User: How can a small helical binder grip a surface where nonpolar side chains lie among charged ones? The target is TDP-fucosamine acetyltransferase from Chlorobiaceae.

Target sequence: MLLASSFAGIKTGIKHIMHIRQATITDIPFCTELLAELFRQEKEFMPRRDLQETGLEMIINNPGTGTVLVAEPRQGDLAGMLVLLYTVSTALGGKAMLLEDMVVAPAWRRQGVGSALVSHACRYAAQNGFKRITLLTDPDNAAAHHLYERHGFRSSGMKVFRNIVAPEG

Starting minibinder: MSYEEFVKTLSKEQLEELFDSTEKVAKRNNVFFANLAERLEKEGASEEAVNKAKQKGLDRAKIYQEKLRAIKKELAAQ

Predicted complex (target, then binder):
Amino acid sequence: MLLASSFAGIKTGIKHIMHIRQATITDIPFCTELLAELFRQEKEFMPRRDLQETGLEMIINNPGTGTVLVAEPRQGDLAGMLVLLYTVSTALGGKAMLLEDMVVAPAWRRQGVGSALVSHACRYAAQNGFKRITLLTDPDNAAAHHLYERHGFRSSGMKVFRNIVAPEG
Amino acid sequence: MSYEEFVKTLSKEQLEELFDSTEKVAKRNNVFFANLAERLEKEGASEEAVNKAKQKGLDRAKIYQEKLRAIKKELAAQ
Repeated sequence: MLLASSFAGIKTGIKHIMHIRQATITDIPFCTELLAELFRQEKEFMPRRDLQETGLEMIINNPGTGTVLVAEPRQGDLAGMLVLLYTVSTALGGKAMLLEDMVVAPAWRRQGVGSALVSHACRYAAQNGFKRITLLTDPDNAAAHHLYERHGFRSSGMKVFRNIVAPEG
Repeated sequence: MSYEEFVKTLSKEQLEELFDSTEKVAKRNNVFFANLAERLEKEGASEEAVNKAKQKGLDRAKIYQEKLRAIKKELAAQ
């Protein structure tokens, strides 16, 4: 994680009001560069930007599938993002969601951006009848764990298994 | 506060980082909308739909160029 200390010198006396809104297509280039910049700094692997763009476009153009939230400070560039994907829980008999791709721009870290995004997501879920939010996070990211716990998330003992499905031709 | 006023609040190091990140987004913007327009053409979308995608890219590119100019102007002043 690149600490917001690289931008910790945003001069005192400037107040940044964080507006959380749904993304539009014009936000996609920022979102993909935000994701790519984080991966370059933390893990040294290169996600496929074309695939990320396609996925974000599918969500933005199909609001029944989910929503992309962006954090927009009053001034400056966008500060962060997250993705909500909608699911159905048969156990809860209702709508649920996955929270993915929560990223805060290095310049905006430790300034409440992640908290604003997660708080908005939780409020949105409650207001729209979603019964659960599930997220996956790296086990060694204590700052993210603290953030999520402050917003009512609790860790799960479940293991995650994935099958990368090959197309049938 | 205007974007020009905002960039005046930043240190030289912050301005350099902001310029680099803005330049990367501007480049990605041009690639994304060019690819979108091309895909729409190949899928048989109307000329109007293709032109609208191109125009969205151009409008956004203008915003990024204005931001880059403001950052560069402030870097020169410091």

Advisor: It has to shield nonpolar surface from water while leaving charges paired or solvated. Every structure and outcome here is computed, and none is confirmed by experiment.

User: Round one changes the binder's Asn29 to Val and Phe33 to Trp. Asn29 rests on target Pro29, and Phe33 on target Ile25 and Thr26. Is predicted binding stronger or weaker?

Advisor: Much weaker. The variant cannot be placed reliably. Branched valine may strain the helix, or tryptophan may be too bulky.

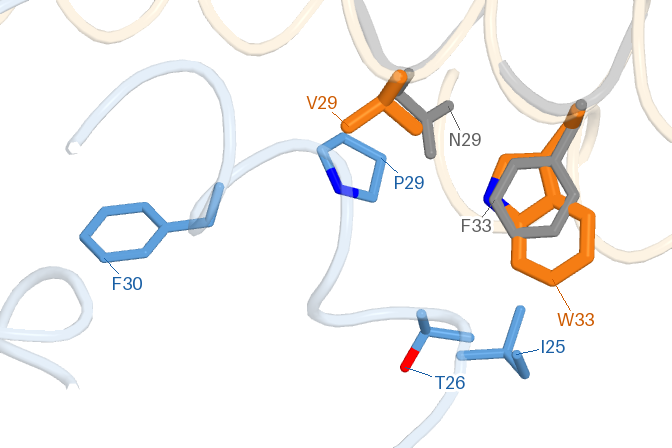
Asn29 to Val and Phe33 to Trp near target Ile25, Thr26 and Pro29, with old side chains gray, new ones orange and target residues blue. Throughout, dashed lines are the polar contacts of just the one model drawn; the text follows the consensus of the predictions, so the two can differ.

User: Back on the starting binder, what happens to predicted affinity with Tyr3 to Arg, Gln14 to Ser and Phe32 to Gln? Tyr3 meets target Gly76, Gln14 grazes target Ser6, Gly9 and Ile10, and Phe32 covers target Ile25, Ile28, Pro29 and Glu53.

Advisor: It falls sharply, with no dependable pose. Polar glutamine plausibly suits that largely nonpolar patch poorly, though the other substitutions may contribute.

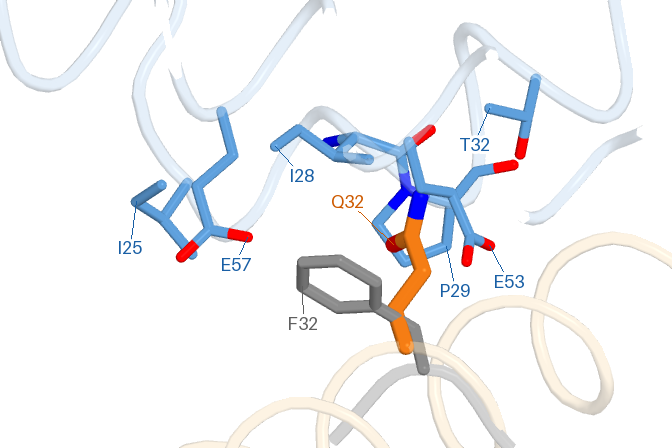
Phe32 to Gln beside target Ile25, Ile28, Pro29 and Glu53.

User: Do Leu10 to Pro, Val25 to Pro and Phe32 to Leu make a weaker or stronger partner? Besides Phe32 on its patch, Leu10 brushes target Lys11, and Val25 lies against target Phe30 and Glu33.

Advisor: Far weaker, the prediction suggests, and its placement is uncertain. Proline lacks a backbone amide hydrogen, so it may disrupt the binder's second helix at position 25.

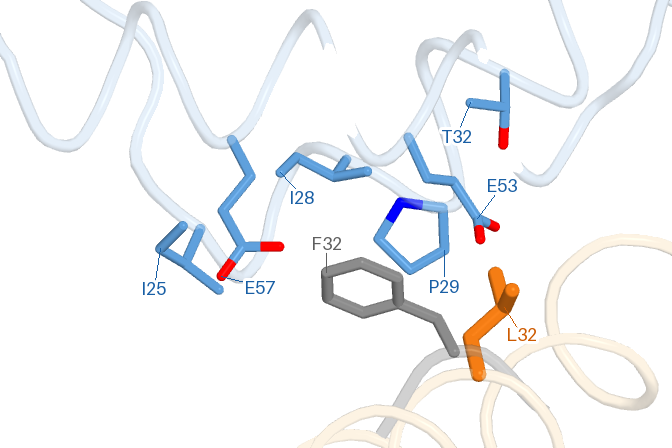
Phe32 to Leu beside target Ile25, Ile28 and Pro29.

User: Next come Lys24 to Tyr, Asn29 to Leu and Leu36 to Asn. Lys24 sits near the target's similarly charged Arg40, Asn29 meets target Pro29, and Leu36 skims target Glu57. Stronger or weaker?

Advisor: Much weaker in the prediction, with no clear docking. Any relief of repulsion is perhaps outweighed by losing Asn29's fit or Leu36's support for the helix.

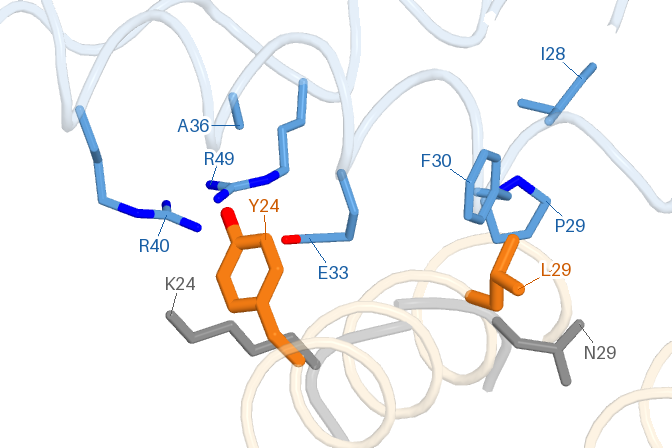
Lys24 to Tyr and Asn29 to Leu near target Pro29, Glu33 and Arg40.

User: How does affinity respond to Glu17 to Asp with Phe32 to Leu? Glu17 just reaches target Phe7, while Phe32 covers the patch around target Ile28.

Advisor: Predicted affinity falls. The binder docks differently, with Asp17 against target Thr26 and Leu32 lacking a lasting partner. Leucine may be a poor replacement for a flat ring.

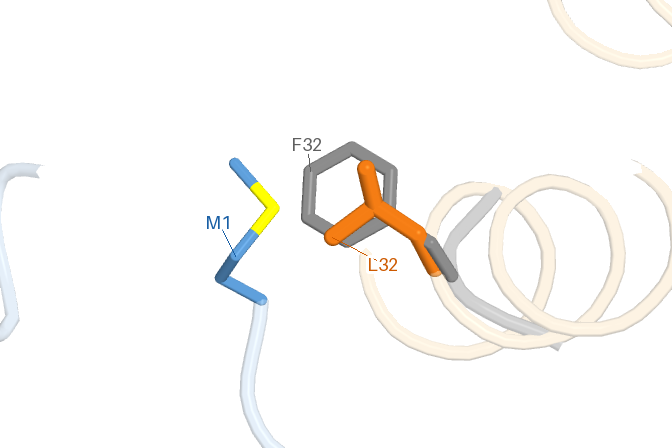
Phe32 to Leu with target Met1.

User: Is a binder with Leu10 to Ile and Arg28 to Ser a weaker or stronger partner? Leu10 grazes target Lys11. Arg28 lies along target Pro29, Glu33 and the like-charged Arg49, and forms a salt bridge with target Glu53.

Advisor: Weaker, as modelled. In a different pose, Ile10 has no stable contact, while Ser28 touches target Thr26 and hydrogen bonds to its backbone. Serine probably cannot replace arginine's reach and charge.

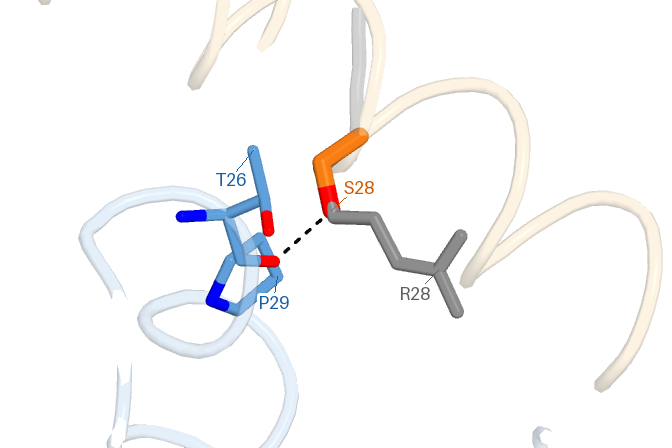
Arg28 to Ser near target Thr26 and Pro29.

User: Consider Phe6 to Leu, Glu17 to Asn and Lys24 to Leu. Phe6 contacts target His16, Gln75 and Gly76, Glu17 brushes target Phe7, and Lys24 neighbours target Arg40. Stronger or weaker?

Advisor: Neither; predicted binding is about equal. The binder shifts, bringing Leu6 onto target Ala107 and Trp108, and its Lys56 onto target Thr26. Asn17 has no persistent contact, and Leu24 skims target Glu33. Gains may offset losses. The start remains the best design so far.

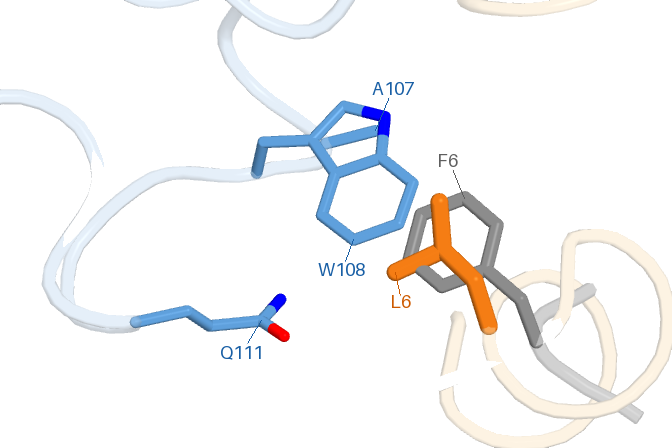
Phe6 to Leu near target Ala107 and Trp108.

User: What do Leu10 to Phe and Phe32 to Leu do to affinity? The old residues lightly touch target Lys11 and cover the target's Ile28 patch, respectively.

Advisor: Computed affinity drops steeply, leaving no trustworthy pose. A ring added elsewhere apparently does not make up for the one removed.

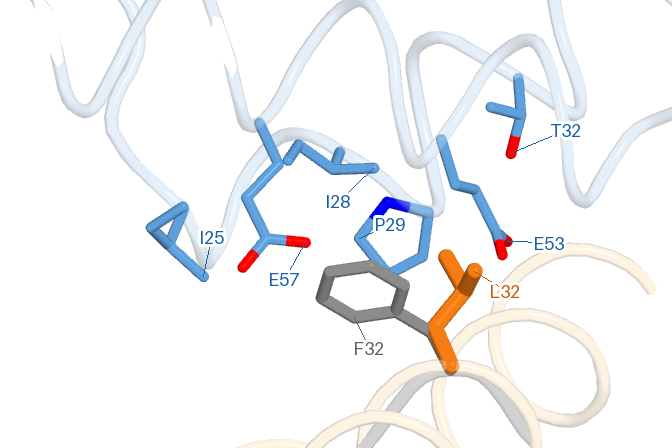
Phe32 to Leu near target Ile28, Pro29 and Glu53.

User: Take Leu10 to Asp, by target Lys11, and Val25 to Arg, where valine meets target Phe30 and Glu33. A weaker or stronger partner?

Advisor: Far weaker by prediction, with no settled placement. Arginine could in principle pair with target Glu33, but this spot may need something compact and nonpolar. Asp10 could also be responsible.

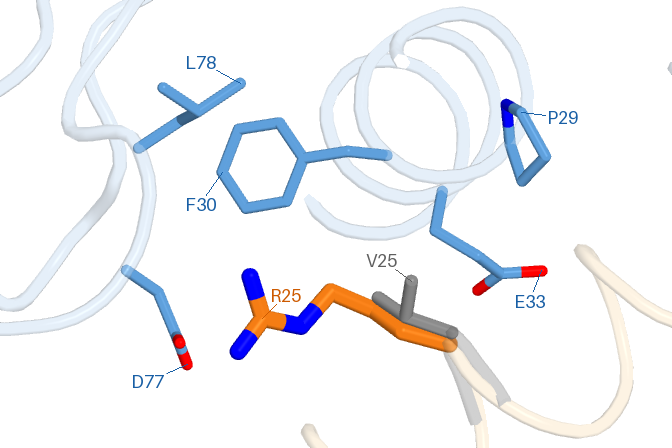
Val25 to Arg near target Phe30 and Glu33.

User: This round combines Phe32 to Leu, Leu36 to Tyr and Arg60 to Asn. Phe32 occupies its patch, while Leu36 and Arg60 graze target Glu57 and Thr26, respectively. Stronger or weaker?

Advisor: Predicted binding is much weaker, and the contacts are unresolved. A tyrosine one helical turn away seemingly cannot stand in for Phe32.

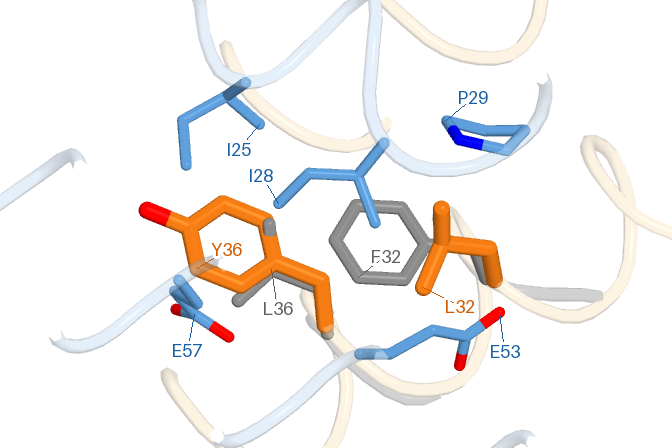
Phe32 to Leu and Leu36 to Tyr near target Ile28 and Glu57.

User: What happens to affinity with Tyr3 to Phe, Glu17 to Asp and Arg60 to Ile? Tyr3 rests on target Gly76, and the other two brush target Phe7 and Thr26, respectively.

Advisor: It is predicted to fall greatly. No reliable pose emerges, and these modest contacts do not explain the loss.

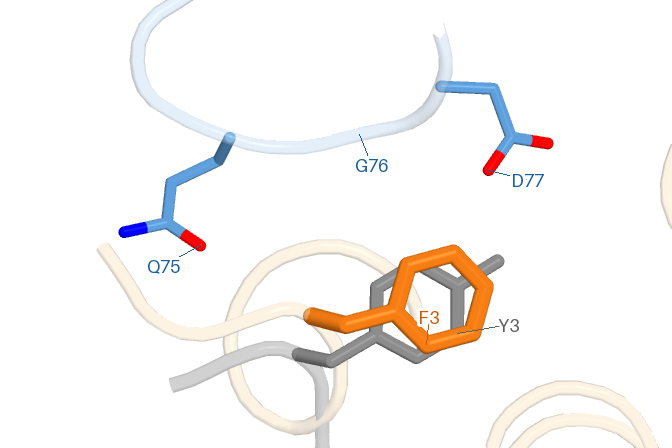
Tyr3 to Phe near target Gln75, Gly76 and Asp77.

User: Do Leu10 to Thr, Arg28 to Asp and Phe32 to Trp give a weaker or stronger partner? Leu10 skims target Lys11, while Arg28 and Phe32 both engage target Pro29 and Glu53.

Advisor: Weaker, the prediction indicates, though the pose is doubtful. Aspartate may repel target Glu33 and Glu53, and tryptophan may crowd the patch. The start is still the best design so far.

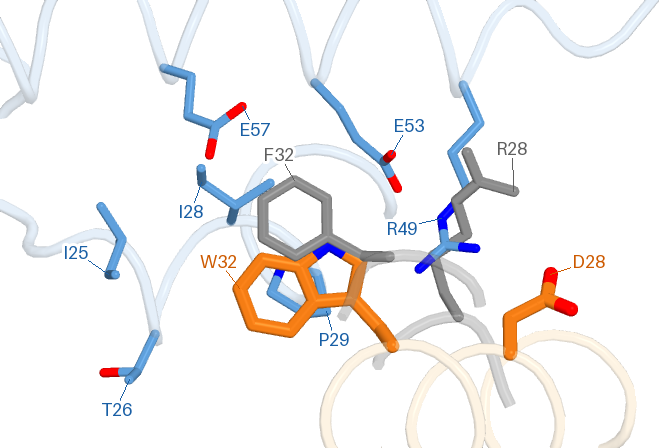
Arg28 to Asp and Phe32 to Trp near target Pro29, Arg49 and Glu53.

User: Now take Gln14 to Glu, Ser21 to Leu and Arg60 to Gln. Gln14 grazes target Ser6, Gly9 and Ile10, Ser21 has no regular partner, and Arg60 just reaches target Thr26. Stronger or weaker?

Advisor: Much stronger in the prediction, so all three carry forward in the best design so far. The pose shifts: Glu14 brushes target Ala107, Gln60 settles on target Thr26, and Leu21 lightly touches target Phe30, Glu33, Leu34, Ala105 and Pro106. Binder Met1, Leu10 and Glu17 gain contacts with target His16, Ala107 and Pro106, respectively, while binder Phe6 leaves target Gln75. Leucine may extend the nonpolar face, but no substitution can be credited alone.

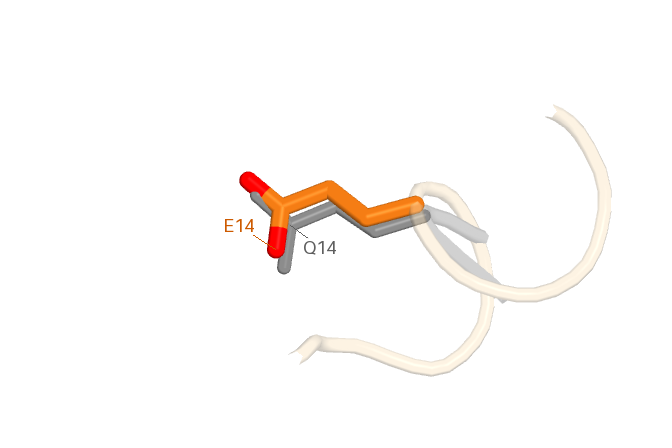
Gln14 to Glu, with no target residue close enough to draw.

User: On that design, how does affinity change with Glu17 to Tyr and Phe32 to Met? Glu17 meets target Pro106, and Phe32 covers target Ile25, Ile28, Pro29, Glu53 and Glu57.

Advisor: Expected affinity falls sharply, with no credible pose, so neither is kept. Flexible methionine may fit less well than a ring, or tyrosine may crowd target Pro106.

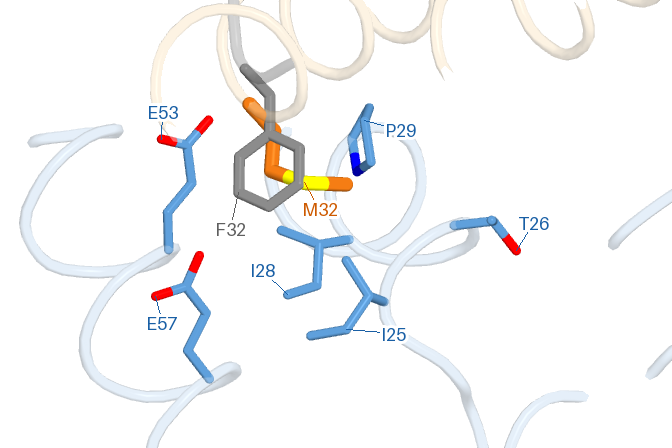
Phe32 to Met near target Ile28, Pro29 and Glu57.

User: Do Met1 to Glu and Phe32 to Tyr make a weaker or stronger partner? Met1 touches target His16 and makes a backbone hydrogen bond to target Arg74. Phe32 covers the same patch.

Advisor: Stronger, as predicted, and both are kept. Glu1 only grazes target His16 and Arg74. Tyr32 lies against target Ile28, Pro29, Glu53 and Glu57, and hydrogen bonds to that Glu57. Keeping the ring while adding a hydroxyl plausibly helps, although Glu1 may contribute.

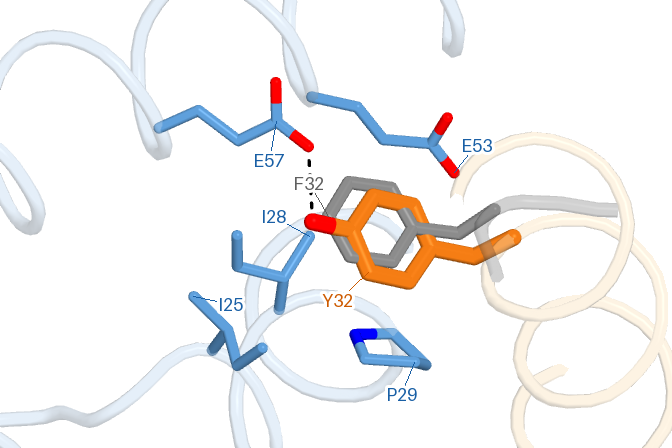
Phe32 to Tyr near target Ile28, Pro29 and Glu57.

User: Which design is best overall?

Advisor: The one carrying Met1 to Glu, Gln14 to Glu, Ser21 to Leu, Phe32 to Tyr and Arg60 to Gln. Its interface is confidently modelled, and its predicted binding far exceeds the start's.

Final sequence: ESYEEFVKTLSKEELEELFDLTEKVAKRNNVYFANLAERLEKEGASEEAVNKAKQKGLDQAKIYQEKLRAIKKELAAQ

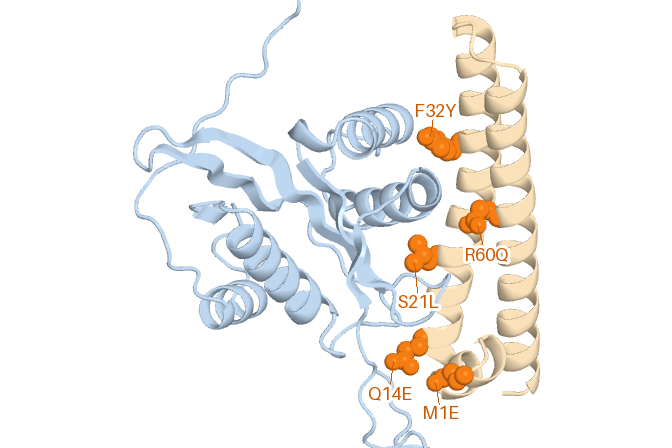
The final complex, with the target pale blue, the binder pale orange and substituted side chains as orange spheres.

User: What does this target want from a binder?

Advisor: The predictions favor a helix with a nonpolar face and charged edges, although no substitution is tested singly. That face has Leu21 on target Leu34, compact Val25 on target Phe30, Asn29 on target Pro29, and Phe33 on target Ile25. Binder position 32 seems to need a six-membered aromatic ring, with tyrosine also bonding to target Glu57.

Around it, the binder's positive side chains meet target acids: Lys24 pairs with Glu37, Arg28 with Glu33 and Glu53, Arg39 with Glu57, and Lys67 with Asp77. The binder's neutral Gln60 rests on target Thr26.

The predictions disfavor combinations that replace the binder's ring at 32 with leucine, methionine, glutamine or tryptophan, remove Arg28, put proline or arginine at 25, or put valine or leucine at 29.